Scientist: This site is awkward for a small helical binder. Acidic side chains sit right beside greasy ones, with a few basic groups around the edge. A binder has to answer the charge without spoiling the oily contact. The target is a Tsi6 family immunity protein from Vandammella animalimorsus, and the binder is an 89-residue minibinder.
Target sequence: MIIEDLLTAIAKAKEMTEFRLNVNRNYGVYIHAKEQLENMQDAVAGKISIDGLVIDIGIMAVKELEASDPEYADALSLAAYLFKQWFSRMS
Starting binder: MRSLRDLVIDLAKAVLSGDDDKVEELEEELKNFEEKERRIALRIVYFVGDISEKLASKILSKFEKAEDLSDLYDILLEVANEISEEEEQ

Predicted complex (target, then binder):
């Protein structure tokens, strides 16, 4: 099911983000990704509204991470994609 | 056997039309390609599925002129930069 895959993808991306934050706590890319992934998880759980929620970590992955951290870029891209697919079906 | 370029374009179209069975079928076909190529192909498809339908349609139109995976990715970068410019304004 798409929601199970979505929750798994969010969890994996969060884990990778936390690992990177432990190495570099002040890097804006990691802070930004953590905030959006938490918002995504909260939206799926029904804790916040999905209306007007903006998720741009997939765009960031293409622009900033492909060359330097392709595995992390993949994780962010998958999570953003699955979230958009889930969101589109809830609307 | 279709080319990687054609497969990515077809997969992106299936995503935008919401044809989940086709998406599954085409993702399986991607497994016939090298892991490095499959990774970039999925990145392109996920980006197209992640943005607005208006931008996705613009990208698909540009994809028709692309010759290979590298061209497809360059189109993504072009659009990603456009989105960032709108956010700055």
């Amino acid at each position: 099911m798409i929601i199970e895959d979505l929750l798994t993808a969010i969890a994996k991306a969060k884990e990778m983000t936390e690992f990177r934050l432990n190495v570099n706590r002040n890097y804006g890319v990691y802070i930004h990704a953590k905030e959006q992934l938490e918002n995504m998880q909260d939206a799926v759980a029904g804790k916040i509204s999905i209306d007007g929620l903006v998720i741009d970590i997939g765009i960031m992955a293409v622009k900033e991470l492909e060359a330097s951290d392709p595995e992390y870029a993949d994780a962010l891209s998958l999570a953003a994609y699955l979230f958009k697919q889930w969101f589109s079906r809830m609307s | 056997m279709r080319s990687l370029r054609d497969l990515v374009i077809d997969l992106a179209k299936a995503v935008l039309s919401g044809d989940d069975d086709k998406v599954e079928e085409l993702e399986e076909e991607l497994k016939n390609f090298e892991e490095k190529e499959r990774r970039i192909a999925l990145r392109i498809v996920y980006f197209v599925g992640d943005i607005s339908e208006k931008l996705a349609s613009k990208i698909l139109s540009k994809f028709e002129k692309a010759e290979d995976l590298s061209d497809l990715y360059d189109i993504l970068l072009e659009v990603a930069n456009e989105i960032s410019e709108e956010e700055e304004q």

Colleague: On the target, E66 and D74 supply the central acid, I59, V62, L78 and Y81 the greasy surface, and K63, K84 and R89 the positive charge. The binder's third and fifth helices cover most of it. Both the structures and the binding outcomes here are computed; none has been measured.

Scientist: Step 1 has two changes on helix 3, R39->E and I40->T. Binder R39 pairs with target E66 and D74, while I40 only skims E66. How is the favourability of binding affected?

Colleague: It is predicted to go down, by a large margin, so the starting design stays the working design. The model finds no reliable placement for this variant, so its new contacts can't be read. A likely factor is charge: E39 would put an acid where a base had faced two target acids.

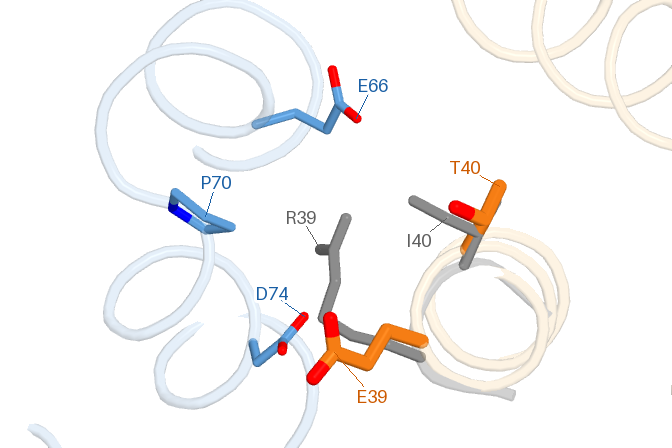
Close-up of R39->E and I40->T, with the old side chains gray, the new ones orange, and target E66, P70 and D74 blue. Throughout, dashed lines are the polar contacts of just the one model drawn; only those that persist from model to model count as bonds in the text.

Scientist: Step 2 is D50->S with I51->V, where helix 3 runs into a loop. D50 lies against target A80, and I51's backbone hydrogen-bonds to target K84. Is this pair something I'd regret ordering, binding-wise?

Colleague: No, the prediction is better binding, and both changes carry forward. S50 still lies against A80. V51 stays near K84 without the clear hydrogen bond, and the binder's F47 now also reaches target G58. Perhaps uncharged serine suits the small, nonpolar A80 better than an acid does, though the two changes aren't separated.

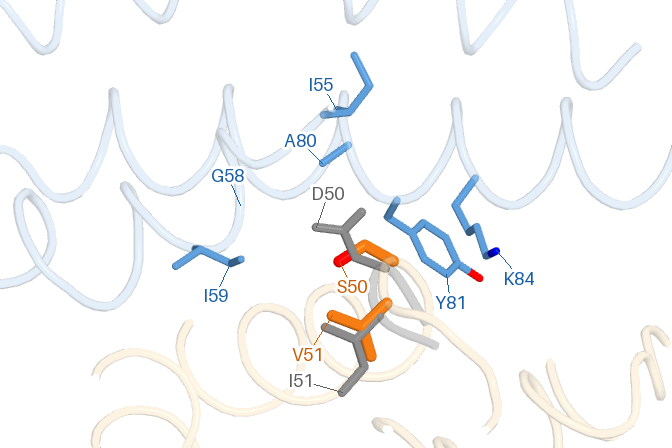
Close-up of D50->S and I51->V beside target I55, G58, I59, A80, Y81 and K84.

Scientist: Step 3 takes R43->H on helix 3 and Y73->L on helix 5. R43 forms salt bridges with target E66 and D74, and hydrogen-bonds to S77 and the backbone of P70. Y73 rests on target V62 and E66. What consequence does this have for binding?

Colleague: Binding is predicted to become much weaker, so the working design is unchanged. H43 keeps hydrogen bonds to E66 and S77 but loses both salt bridges, and L73 touches E66 but no longer V62. My inference is that histidine, shorter and usually neutral, can't replace arginine's charge between two acids.

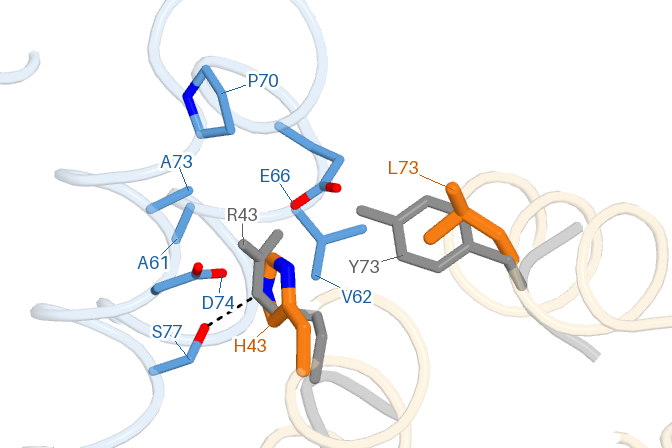
Close-up of R43->H and Y73->L with target A61, V62, E66, P70, A73, D74 and S77.

Scientist: Step 4 pairs F47->Q with Y73->F. F47 sits on target G58, I59 and V62, and Y73 on V62 and E66. What happens to the favourability of binding?

Colleague: It is expected to drop sharply, and neither change is kept. Q47 hydrogen-bonds to S77 and the backbone of G58 and still touches V62, but it leaves I59. F73 keeps only E66. Probably a polar side chain at 47 is a poor trade for an aromatic ring on a greasy patch, though Y73->F may contribute.

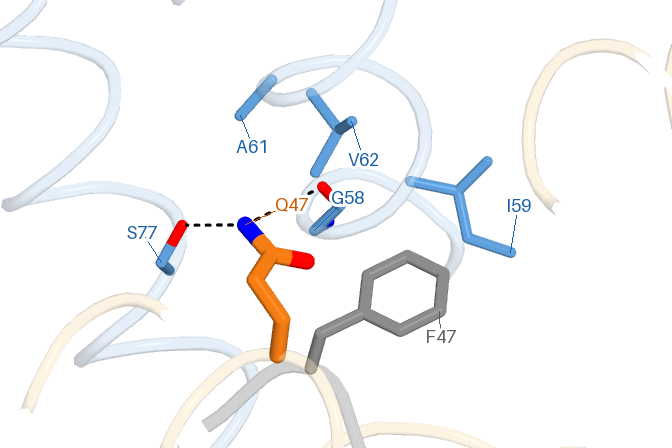
Close-up of F47->Q with target G58, I59, A61, V62 and S77.

Scientist: Step 5 is R43->I plus A80->I. R43 is the arginine bridging target E66 and D74, and the binder's A80, on helix 5, touches target K63. Would I regret ordering it?

Colleague: Probably; binding is predicted to get far worse, and the working design stands. The variant has no trustworthy modelled pose, so I can't describe new contacts. Isoleucine carries no charge to answer the two acids, which is the likeliest problem, but the change at 80 came along with it.

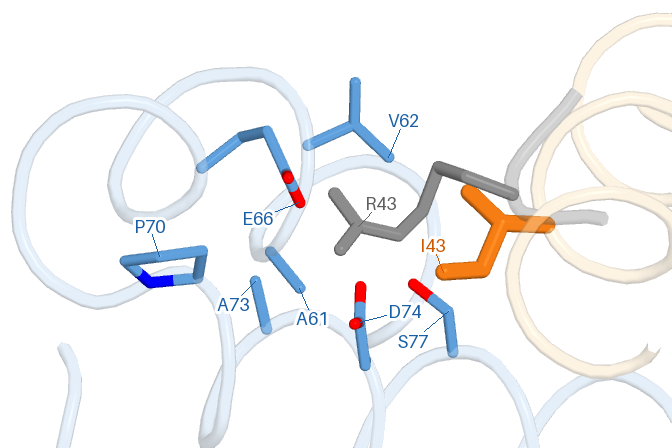
Close-up of R43->I with target A61, V62, E66, P70, A73, D74 and S77.

Scientist: Step 6 changes two helix 5 residues, Y73->N and N81->Q. Y73 covers target V62 and E66, while N81 only just reaches K63. What is the consequence for binding?

Colleague: The prediction is weaker binding, so both are dropped. N73 hydrogen-bonds to E66, and Q81 makes fuller contact with K63. But N73 leaves V62, and the binder's R43 loses its hydrogen bond to the backbone of P70. Asparagine may simply be too small to replace tyrosine's coverage.

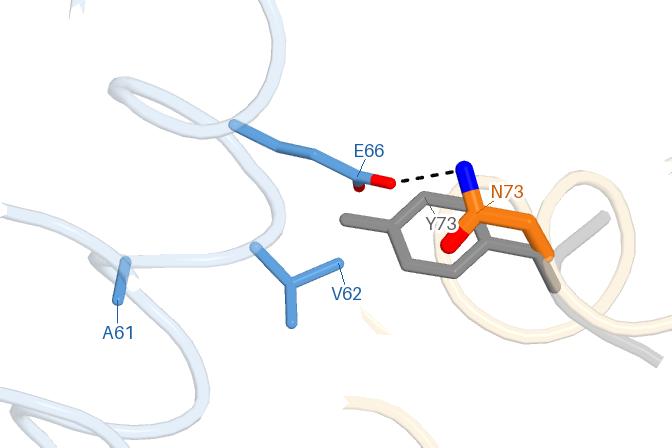
Close-up of Y73->N with target A61, V62 and E66.

Scientist: Step 7 is S52->N in the loop and A80->G on helix 5. S52 is only marginally near target K84, and the binder's A80 touches target K63. Does favourability move?

Colleague: It is predicted to be essentially unaffected, and the working design stays as it was. N52 is still marginal to K84, and G80 has only faint contact with target I59 and K63. Little contact was at stake at either position, which fits the flat result.

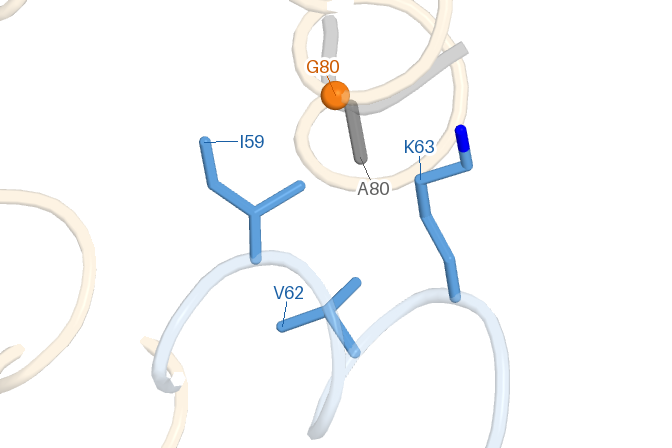
Close-up of A80->G with target I59, V62 and K63.

Scientist: Step 8 brings in two acids, S50->E and N81->E. S50 touches target A80, and N81 sits at the edge of K63. Is that one to regret?

Colleague: Very likely; the predicted loss of binding is large, and neither change is carried forward. E50 shifts onto target G58 and I59, and E81 makes no lasting contact. The backbone hydrogen bond from the binder's G49 to target Q85 also disappears. A plausible reason is that a charged side chain at 50 sits poorly against nonpolar surface.

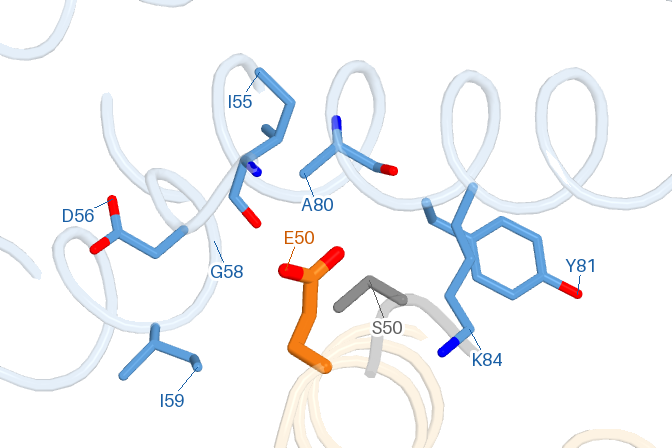
Close-up of S50->E with target I55, D56, G58, I59, A80, Y81 and K84.

Scientist: Step 9 has three changes: L4->I on helix 1, S52->D in the loop and L76->M on helix 5. L4 touches nothing on the target, S52 is marginal to K84, and L76 rests on V62. What does this do to binding?

Colleague: Binding is predicted to become stronger, and all three join the working design. M76 still rests on V62, D52 is still marginal to K84, and I4 still touches nothing. Elsewhere, the binder's Y73 gains a hydrogen bond to E66, while F47 loses G58. The contacts don't show which change helps.

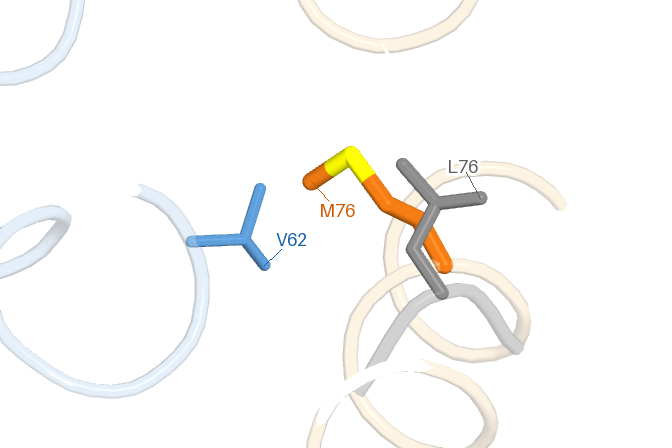
Close-up of L76->M with target V62.

Scientist: Step 10 is V15->L on helix 1 with V51->D in the loop. V15 lies on target Y81, and V51 on target I59. How does favourability respond?

Colleague: It is predicted to go down, so both are left out. L15 still meets Y81 and D51 still meets I59. The binder's E27 even gains a hydrogen bond to Y81. The likeliest drawback is the acid at 51, set against greasy isoleucine, but V15->L isn't cleared.

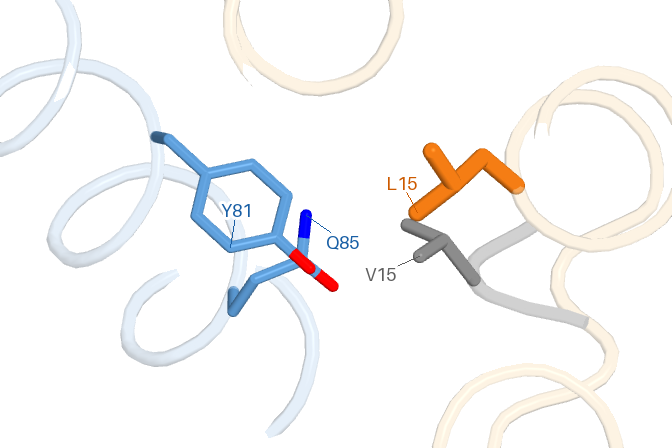
Close-up of V15->L with target Y81 and Q85.

Scientist: Step 11 combines R43->E, M76->Q and S84->A. R43 bridges target E66 and D74, M76 rests on V62, and S84 touches K63. Would I regret this order?

Colleague: Almost certainly, on the prediction: binding becomes far worse, and the working design holds. Again the model can't place the binder reliably, so the new contacts are unknown. E43 would set like charge against E66 and D74, a probable cause of trouble, though three changes are mixed here.

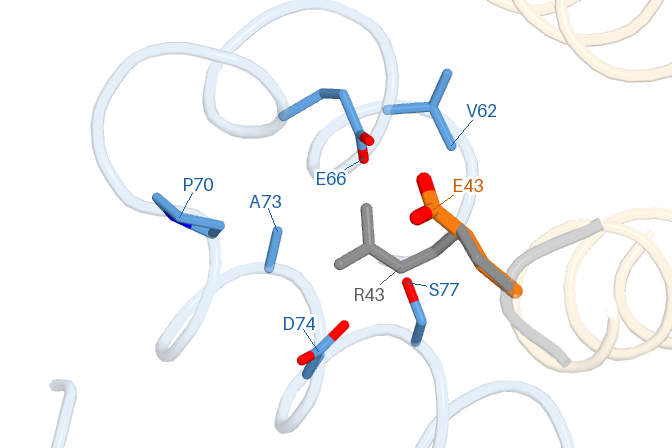
Close-up of R43->E, laid onto the earlier design's pose, with target V62, E66, P70, A73, D74 and S77.

Scientist: Step 12 is Y46->R, M76->F and S84->E. Y46, on helix 3, covers target L78 and Y81; M76 sits on V62 and S84 on K63. What is the consequence?

Colleague: Much weaker binding is predicted, and none of the three is kept. Yet R46 still touches L78 and Y81, F76 still touches V62, and E84 gains a salt bridge with K63. So the contact list doesn't explain the loss, and that new salt bridge evidently doesn't rescue the trio.

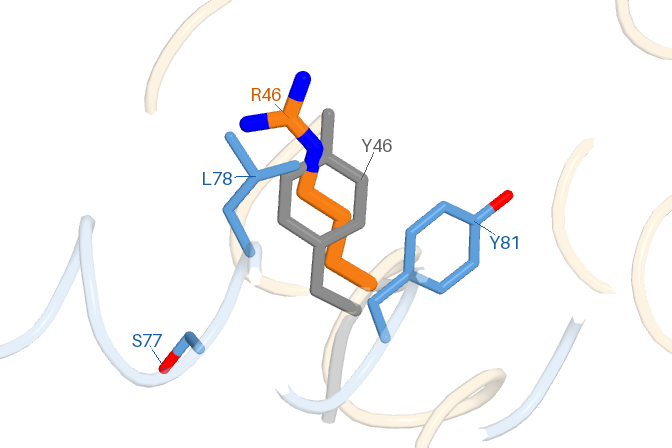
Close-up of Y46->R with target S77, L78 and Y81.

Scientist: Step 13 tries R43->N with M76->W. R43 holds target E66 and D74 and hydrogen-bonds to the backbone of P70, and M76 rests on V62. Where does favourability go?

Colleague: Down, and by a lot, according to the prediction; the working design remains. N43 hydrogen-bonds to D74 but loses E66 and P70. W76 spreads over V62 and E66, while the binder's Y73 loses its hydrogen bond to E66. Asparagine is neutral and short, so it probably can't serve both acids.

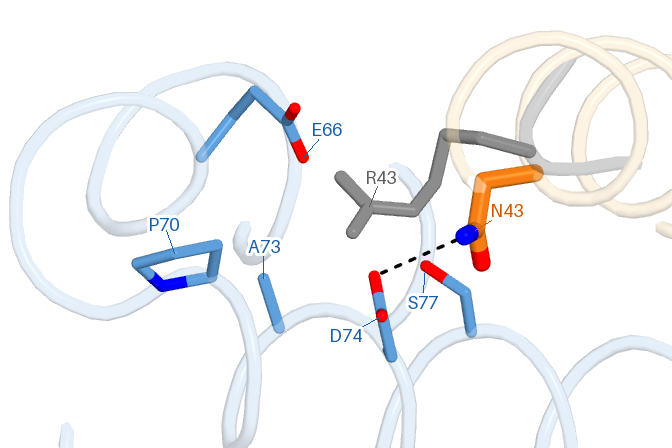
Close-up of R43->N with target E66, P70, A73, D74 and S77.

Scientist: Step 14 is Y46->H, N81->K and E87->L. Y46 covers target L78 and Y81, N81 is marginal to K63, and E87 sits near target D56, acid facing acid. Is this a regrettable order?

Colleague: Not really; binding is predicted to be about the same, so the working design isn't replaced. H46 keeps Y81 but loses L78, and neither K81 nor L87 makes lasting contact. Removing the acid near D56 may offset the lost L78 contact, but that is only a guess.

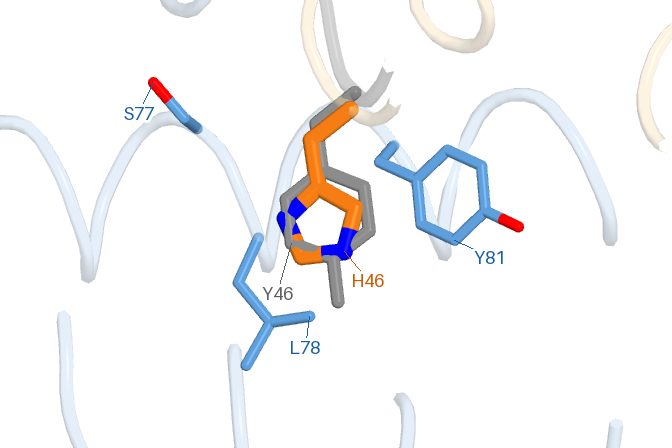
Close-up of Y46->H with target S77, L78 and Y81.

Scientist: Step 15 has V15->Y, M76->L and A80->V. V15 lies on target Y81, and both M76 and the binder's A80 lie on V62. What happens to binding?

Colleague: It is predicted to become much weaker, and all three are rejected. Y15 adds a hydrogen bond to Y81, L76 keeps V62, and V80 reaches V62 and K63. Meanwhile the binder's V51 loses I59 and Y73 loses its hydrogen bond to E66. Extra bulk at 15 or 80 may disturb the fit, but the step can't say which.

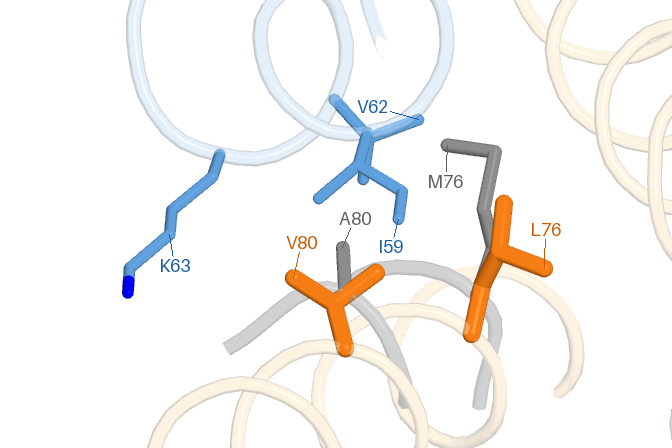
Close-up of A80->V and M76->L with target I59, V62 and K63.

Scientist: Step 16 is G18->P in a loop and F47->I on helix 3. G18 touches nothing on the target, and F47 covers I59 and V62. Does favourability change?

Colleague: It is predicted to fall steeply, so neither is kept. I47 holds V62 but loses I59, and the backbone hydrogen bond from G49 to target Q85 goes too. Isoleucine lacks phenylalanine's broad ring, which may matter, but rigid proline at 18 could also be to blame.

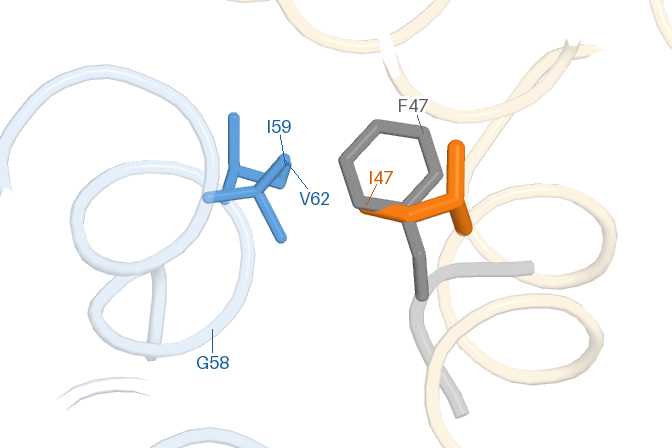
Close-up of F47->I with target G58, I59 and V62.

Scientist: Step 17 changes Y73->R and V79->S, both on helix 5. Y73 rests on target E66 and hydrogen-bonds to it; V79 touches nothing on the target. Would I regret ordering this pair?

Colleague: No, binding is predicted to improve, and both changes enter the working design. R73 still rests on E66 and now forms a salt bridge with it. S79 touches nothing. Positive charge facing an acid is the natural explanation, though V79->S isn't tested alone.

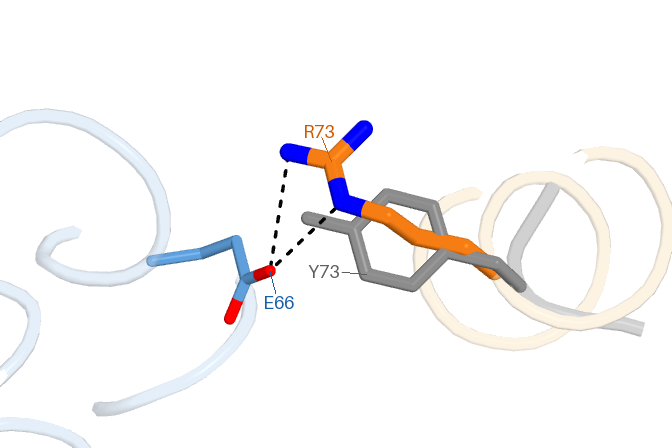
Close-up of Y73->R with target E66.

Scientist: So which design finishes best?

Colleague: The one from step 17, predicted to bind far better than the start. It carries L4->I, D50->S, I51->V, S52->D, Y73->R, L76->M and V79->S.
Final binder: MRSIRDLVIDLAKAVLSGDDDKVEELEEELKNFEEKERRIALRIVYFVGSVDEKLASKILSKFEKAEDLSDLRDIMLESANEISEEEEQ

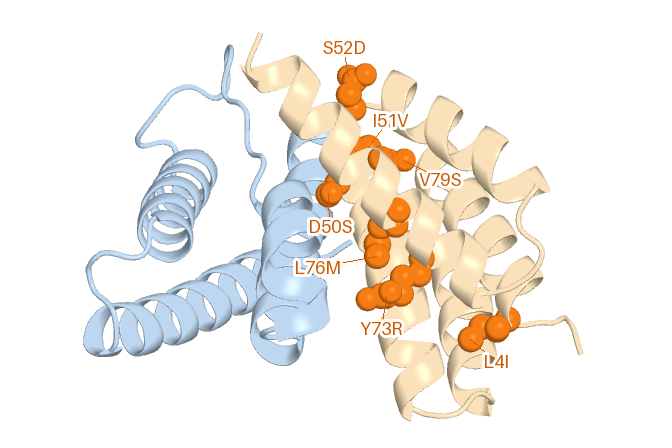
The whole final complex, with the target pale blue, the binder pale orange, and the side chains that differ from the start as orange spheres.

Scientist: What does this target want from a binder, then?

Colleague: The predictions favor positive charge facing the target's acids. Arginine at binder position 43 is the clearest case: H, I, E and N all come out far worse, though always alongside other changes. R39 looks worth keeping on thinner evidence, and R73 joins them against E66.

Scientist: And the greasy part?

Colleague: They favor phenylalanine at 47 over I59 and V62, since Q and I both do badly in mixed steps. At 46, an aromatic ring over Y81 seems safer than arginine. Small V15 and V51 suit Y81 and I59, and serine at 50 suits A80. M76 sits well on V62, but its advantage over leucine isn't isolated.

Scientist: What should I avoid?

Colleague: Avoid acids at 39 and 43, and be wary of them at 50 and 51. Keep 80 small: glycine is tolerated in its pair, while valine and isoleucine appear only in steps that fail badly. And don't count contacts alone, because several variants gain a hydrogen bond or salt bridge and are still predicted to bind worse.